The target was a peptidase inhibitor of family I36 from Nonomuraea, possibly a single domain of it.

Target sequence: MNLSRSTAVALAAIAMTGPLLSTAGPAAARSASAWNCTSLSGSSDSTSDKGGRDVWAECHKGNEWVRAYFRAYKETLELEDHHGSDPNSVVAYLTVAGVGTARFEGAGLRDRSYDEGKAVSVKVCTSDSSTKVCHTQGGGRT

Starting nanobody, numbered sequentially along the chain: EVQLVESGGGVVQPGGSLRLSCVASRITSSLDPMAWYRQTPGNQRDWLATIYSNGIIFYADSVKGRFTVSRDNAKNTVYLQMNSLRPEDTALYYCRDRIHDYWGQGTLVTVSS

Folding the sequences together gives this model.
Amino acid sequence: MNLSRSTAVALAAIAMTGPLLSTAGPAAARSASAWNCTSLSGSSDSTSDKGGRDVWAECHKGNEWVRAYFRAYKETLELEDHHGSDPNSVVAYLTVAGVGTARFEGAGLRDRSYDEGKAVSVKVCTSDSSTKVCHTQGGGRT
Amino acid sequence: EVQLVESGGGVVQPGGSLRLSCVASRITSSLDPMAWYRQTPGNQRDWLATIYSNGIIFYADSVKGRFTVSRDNAKNTVYLQMNSLRPEDTALYYCRDRIHDYWGQGTLVTVSS
């Protein structure tokens, strides 16, 4: 189970799909590597909700950036869209352990109610388009 | 308890300049990132600029080239230098601690002839 993903990637013997999996990303995903989605993403203990953890995913390229920010206090998700060269909206996904994943489109502040102590991750995508770059950041907790 | 205090607002003629300051009490060098926003009556707060402690800076297109953000980590202070001010820059200006979600009280900038 835990090795099946690496085995599936290493299934070069399935010739028809193996090279495609290993190279499926070089044009699209690697061309989006001009976006930096790691250096400004993170998580930290909540200062206002003991035991909670905030988590944020941020991508930037030059002066453009998008962010999805989950705060454990009041369980809010804030999306910011400063990707002015692309008219499509920022998209974010909020995943809460034991609950599931919700999709949000467009800048704005949302709130949701969850049981305490659940692991949280956020995913931000630079737009709702074929050229989007996405990043998932874990380490949050309700 | 953290408090952000903006200052430096005032009345200025078009084409003029102002320098805003935002001082954080009870927070040391962990202010990262800090941002400036402004608000006119009846509207949502508009983002203007964000500055990270590592030197990365973003500006809204509406102020890029006219406004410059800077920070002094030793003083827990961020600055907004506003040049070539226009009447549409009239607003209440806020700083925000993006990690801890603290806002200041705002400082009023009025640009009028």
């Amino acid at each position: 189970m835990n090795l099946s993903r690496s085995t599936a990637v290493a299934l070069a013997a399935i010739a028809m799909t193996g090279p495609l999996l290993s190279t499926a990303g070089p044009a699209a995903a690697r061309s989006a590597s001009a976006w930096n989605c790691t250096s400004l993403s993170g998580s930290s203990d909540s200062t206002s909700d003991k035991g909670g953890r905030d988590v944020w995913a941020e991508c930037h390229k030059g002066n453009e950036w998008v962010r999805a920010y989950f705060r454990a206090y009041k369980e809010t998700l804030e999306l910011e869209d400063h990707h002015g060269s692309d008219p499509n909206s920022v998209v974010a996904y909020l995943t809460v352990a034991g609950v599931g994943t919700a999709r949000f489109e467009g800048a704005g502040l949302r709130d949701r109610s969850y049981d305490e102590g659940k692991a949280v991750s956020v995913k931000v995508c630079t737009s709702d388009s074929s050229t989007k770059v996405c990043h998932t950041q874990g380490g949050g907790r309700t | 308890e953290v408090q952000l205090v903006e200052s430096g607002g005032g009345v200025v003629q078009p084409g003029g300049s102002l320098r805003l300051s935002c001082v954080a009490s009870r927070i040391t060098s962990s202010l990262d990132p800090m941002a400036w926003y402004r608000q006119t009556p009846g509207n949502q707060r508009d983002w203007l600029a964000t500055i990270y402690s590592n030197g990365i800076i973003f500006y809204a297109d509406s102020v890029k080239g006219r406004f410059t953000v800077s920070r002094d980590n030793a003083k827990n202070t961020v600055y907004l230098q506003m040049n070539s001010l226009r009447p549409e820059d009239t607003a209440l200006y806020y700083c925000r601690d993006r990690i801890h979600d603290y806002w200041g009280q705002g400082t009023l900038v009025t640009v009028s002839s």

Binding was never measured; all structures and effects described here were computed predictions.

## Round 1: position 100

His100→Gln was evaluated for its effect on binding, and the prediction was neutral. In the binder's CDR3, histidine had rested against target Thr47, which glutamine only grazed. That contact apparently counted for little, and the starting nanobody remained the template, the design on which further substitutions were made.

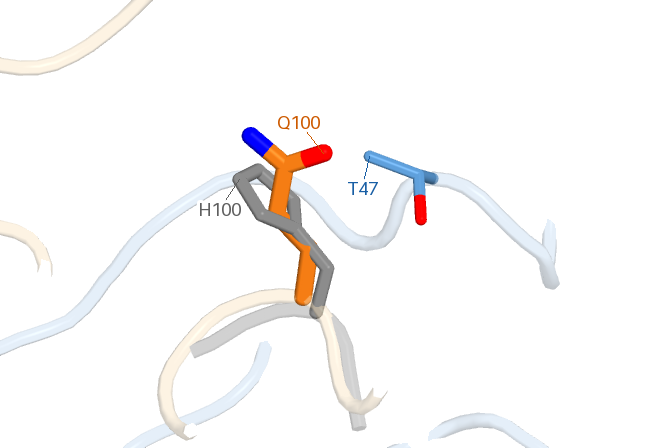
His100→Gln beside target Thr47, with the old side chain gray, the new one orange and the target blue. Here and below, any dashes link polar atoms that lie close in one sampled model; some don't hold up in repeat predictions, and the text doesn't count them.

## Round 2: positions 52 and 58

All told, the Tyr52→Gln + Phe58→Thr variant was predicted to bind more weakly than the template. Both CDR2 rings had packed against target Leu40. Tyr52 had also hydrogen-bonded to target Glu58, while Phe58 reached target His60, Asn63 and Trp65. The variant could not be placed reliably, but smaller polar side chains would plausibly cover this partly hydrophobic patch less well.

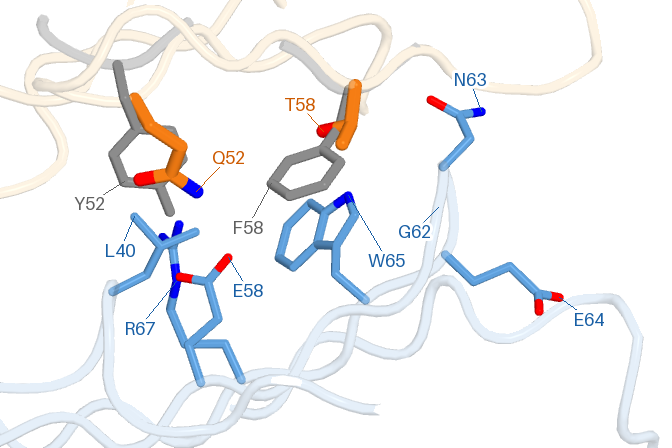
Tyr52→Gln + Phe58→Thr laid onto the template's pose, near target Leu40, Glu58 and Trp65.

## Round 3: positions 58 and 59

For Phe58→Tyr + Tyr59→Arg, predicted affinity declined from the template. Binder Tyr59 had bonded to target Asn63 through its backbone, which arginine could in principle also do. Either the new charge or a hydroxyl added to the well-packed ring at 58 may have been unwelcome; no dependable pose emerged to distinguish them.

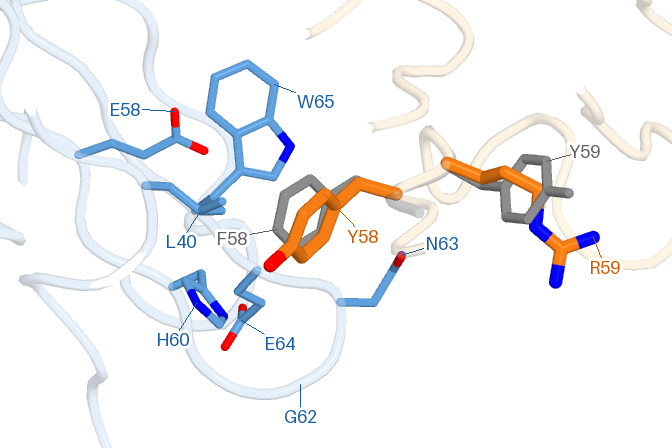
Phe58→Tyr + Tyr59→Arg laid onto the template's pose, near target His60, Asn63 and Trp65.

## Round 4: positions 57, 58 and 96

Given Ile57→Asn + Phe58→Tyr + Arg96→Ala, the binder was expected to bind worse. Ile57 had hardly met target Asn63, but Arg96 in CDR3 had formed a salt bridge with target Glu78, which alanine cannot make. That loss and the recurring tyrosine at 58 were both suspects, although neither was isolated and the variant's placement was uncertain.

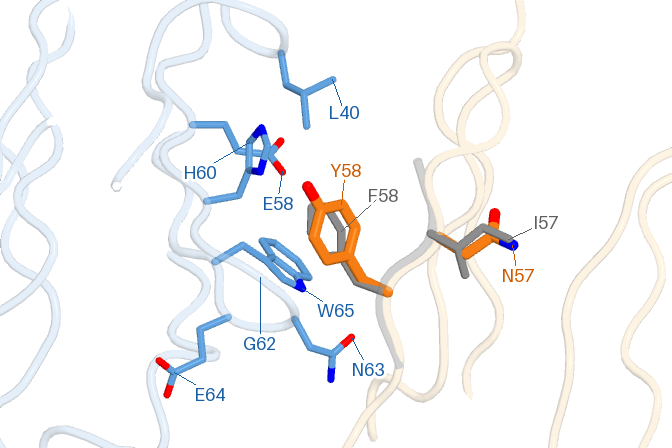
Ile57→Asn + Phe58→Tyr laid onto the template's pose, near target Leu40, Asn63 and Trp65.

## Round 5: positions 99 and 101

With Ile99→Thr + Asp101→Leu, the complex was predicted to form more readily. In CDR3, Asp101 had packed and formed a salt bridge with target Arg71; leucine lay against target Arg71, Tyr73, Lys74, Thr76 and Leu109. Position 99 gave up packing on target Trp56, and its backbone hydrogen bond moved from target Tyr69 to Arg71.

Nearby, binder Arg98 exchanged its salt bridge to target Glu80 for packing on target Trp56 and Tyr69, and binder His100 came away from target Thr47. Broader nonpolar contact may have outweighed the lost ion pairs, though neither substitution could be credited alone. This variant became the template.

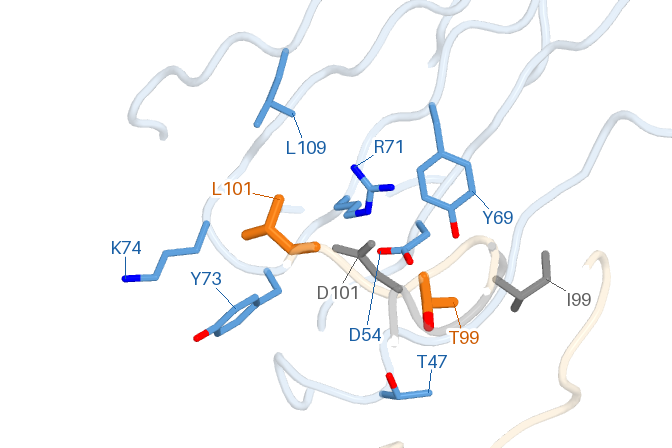
Ile99→Thr + Asp101→Leu among target Tyr69, Arg71, Tyr73, Lys74 and Leu109.

## Round 6: position 98

Arg98→Pro was assessed, and the predicted effect on binding was highly favorable. Proline no longer packed on target Trp56, but kept the contact with target Tyr69 and the backbone hydrogen bond to target Arg71. Binder Thr28 also settled against target Thr47. The contacts hardly explained so large a gain. Proline may have stiffened CDR3 in a suitable shape, or helped by removing a positive charge near target Arg67 and Arg71. It was carried forward.

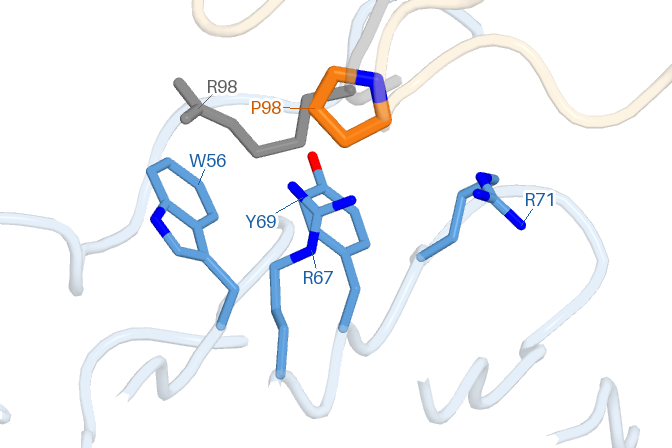
Arg98→Pro with target Trp56, Arg67, Tyr69 and Arg71.

## Round 7: positions 33 and 57

Overall, the Pro33→Lys + Ile57→Tyr variant was modelled as binding far more weakly. Pro33 in CDR1 had only brushed target Arg67, and Ile57 target Asn63, so little direct contact was at stake. A lysine near that arginine, a loosened loop or extra bulk at 57 might have been responsible, but no reliable pose was obtained.

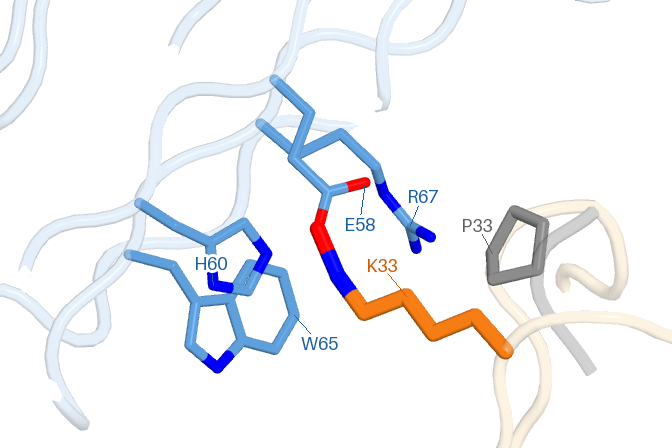
Pro33→Lys near target Glu58, His60, Trp65 and Arg67.

## Round 8: position 96

Arg96→Lys brought a steep decline from the template in predicted affinity. Lysine preserved the salt bridge to target Glu78 and avoided arginine's close approach to the like-charged target Arg71. Yet binder Thr28, Pro98 and Leu101 lost their packing on target Thr47, Tyr69 and Tyr73, respectively, while only binder Lys64 gained a contact, with target Asn63. Charge alone seemed insufficient; arginine's reach and flat guanidinium group may have kept the neighboring contacts aligned.

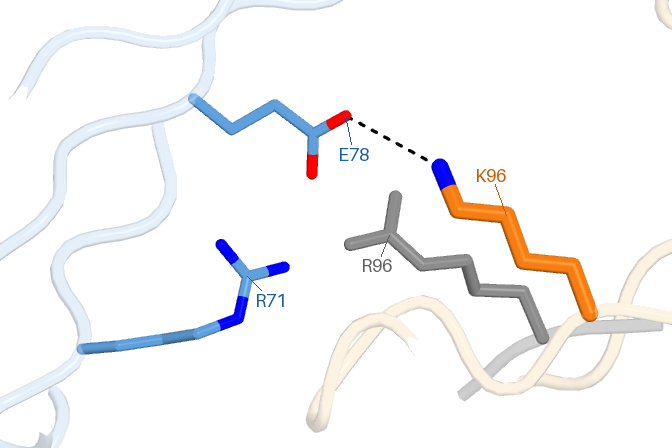
Arg96→Lys with target Arg71 and Glu78.

## Round 9: position 99

Given Thr99→Ile, the binder was expected to bind much worse. Threonine by now lay only at the fringe of target Asp54, Tyr69 and Arg71, and the variant had no trustworthy pose, so contacts left the result unexplained. Because this restored the original residue, it suggested that the smaller, polar threonine mattered in its own right, at least beside Pro98.

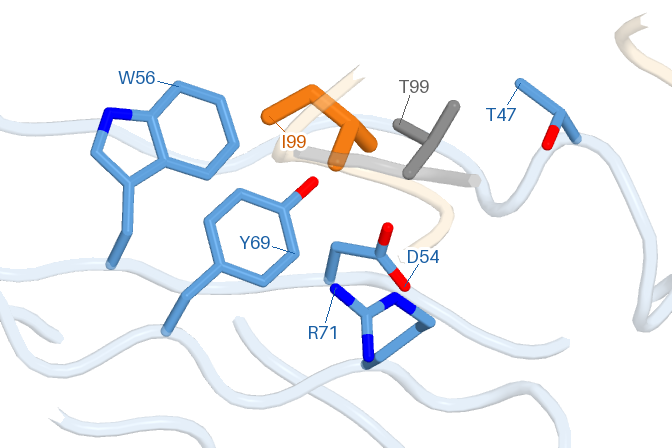
Thr99→Ile laid onto the template's pose, near target Asp54, Trp56, Tyr69 and Arg71.

## Round 10: positions 28, 31 and 100

After Thr28→Ser + Leu31→Asn + His100→Gln, the complex was computed to form more readily. In CDR1, position 28 lost its packing on target Thr47, and position 31 made no lasting contact before or after. Position 100 still just skimmed target Arg71, while binder Pro98 gained packing on target Arg67. The benefit was probably indirect and could not be assigned to one substitution, although His100→Gln alone had been neutral on the first template. All three were retained.

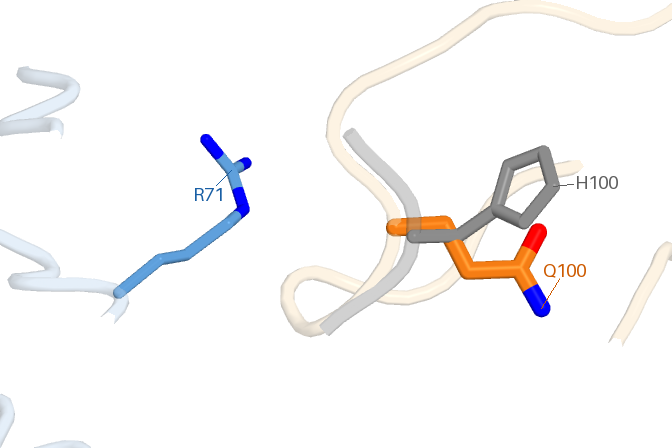
His100→Gln beside target Arg71.

## Round 11: positions 57 and 99

Ile57→Met + Thr99→Leu was evaluated for binding, and the prediction was strongly unfavorable. Methionine, like isoleucine, scarcely reached target Asn63. Leu99 traded threonine's faint contacts for an equally faint one with target Thr47, and binder Pro98 lost its packing on target Arg67. As in round 9, a larger hydrophobic residue at 99 may have disturbed the loop, though methionine could have contributed.

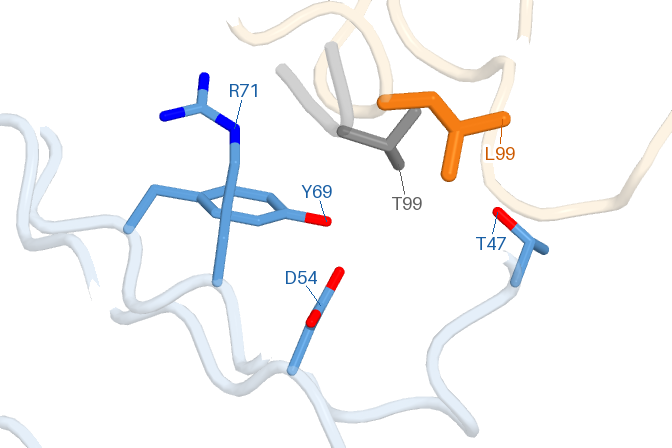
Thr99→Leu with target Thr47, Asp54, Tyr69 and Arg71.

## Round 12: positions 58 and 102

All told, the Phe58→Ser + Tyr102→Gln variant was predicted to bind far more weakly. Phe58 had covered target Leu40, His60, Gly62 and Trp65, whereas Tyr102 in CDR3 merely bordered target Tyr73 and Lys74. Loss of the phenyl ring was therefore the likelier cause, although the variant could not be positioned with confidence.

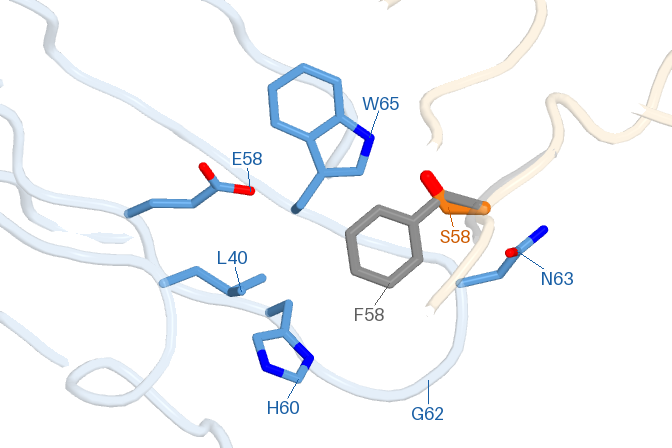
Phe58→Ser laid onto the template's pose, near target Leu40, His60, Gly62 and Trp65.

## Round 13: positions 30, 52 and 96

For Ser30→Asn + Tyr52→Trp + Arg96→Lys, computed affinity fell far below that of the template. Ser30 in CDR1 had made no steady contact, while Tyr52 had engaged target Leu40 and Glu58. Lysine at 96 had already been very costly alone, so this result, which lacked a credible pose, said little about tryptophan at 52.

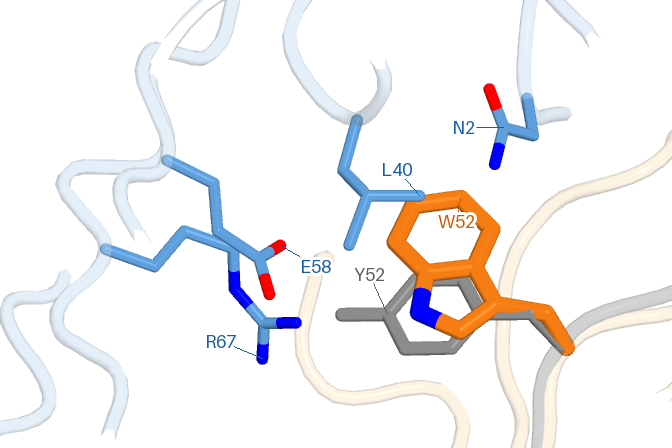
Tyr52→Trp laid onto the template's pose, near target Leu40, Glu58 and Arg67.

## Round 14: positions 96 and 101

Given Arg96→His + Leu101→Thr, the binder was expected to bind far worse. The salt bridge to target Glu78 vanished along with the packing on target Tyr73, Lys74, Thr76 and Leu109. Neither new residue held a stable contact, and the binder shifted. Histidine, shorter and mostly uncharged, and threonine, smaller and more polar, probably removed two anchors at once.

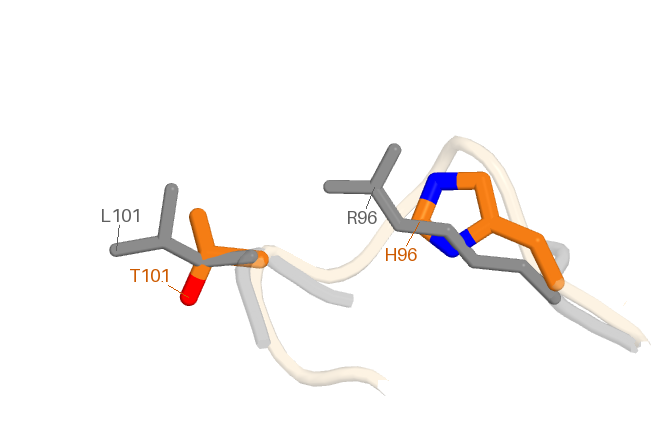
Arg96→His + Leu101→Thr, with the template laid onto the new pose and no target residue close enough to draw.

## Round 15: position 52

With Tyr52→His, the complex was predicted to form about as readily as before. Histidine reproduced both the packing on target Leu40 and the hydrogen bond to target Glu58, suggesting that a smaller ring with a hydrogen-bond donor could do the same work. The template kept its tyrosine.

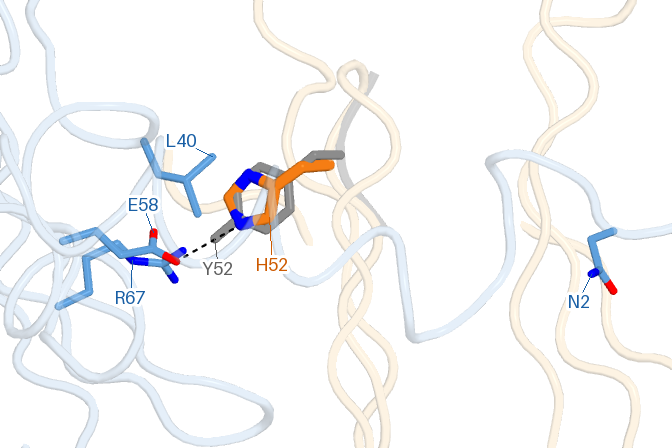
Tyr52→His near target Leu40, Glu58 and Arg67.

## The resulting design

The best design came from round 10 and was predicted to bind far better than the starting nanobody. It carried Thr28→Ser + Leu31→Asn + Arg98→Pro + Ile99→Thr + His100→Gln + Asp101→Leu.

Final sequence: EVQLVESGGGVVQPGGSLRLSCVASRISSSNDPMAWYRQTPGNQRDWLATIYSNGIIFYADSVKGRFTVSRDNAKNTVYLQMNSLRPEDTALYYCRDPTQLYWGQGTLVTVSS

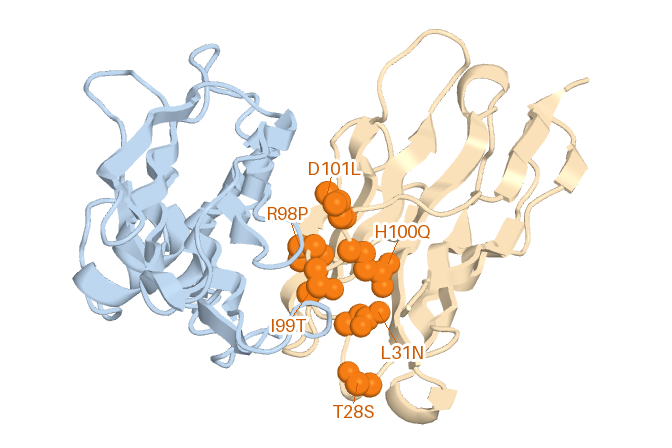
The final complex, with the target pale blue, the binder pale orange and the substituted side chains as orange spheres.

In CDR3, the predictions favored arginine at 96 to pair with target Glu78, proline at 98 against target Arg67 and Tyr69, and a small polar threonine at 99. They also favored a hydrophobic leucine at 101, never tested alone, against target Tyr73, Lys74, Thr76 and Leu109.

In CDR2, they favored phenylalanine at 58 over the target patch around Leu40 and Trp65, and a hydrogen-bonding ring, tyrosine or histidine, at 52 facing target Glu58. The backbone of binder Tyr59 bonded to target Asn63. Two framework residues, never varied, completed the modelled interface: Tyr37 hydrogen-bonded to target Glu80, and Trp47 lay on target Trp65 and His82.

The predictions argued against replacing Arg96, even with lysine, and against larger hydrophobic residues at 99. Every variant that replaced Phe58 also fared worse, though each carried other substitutions. Overall, they favored keeping the CDR2 rings and the Arg96 salt bridge, with the rest of the CDR3 contact surface uncharged and suited to packing.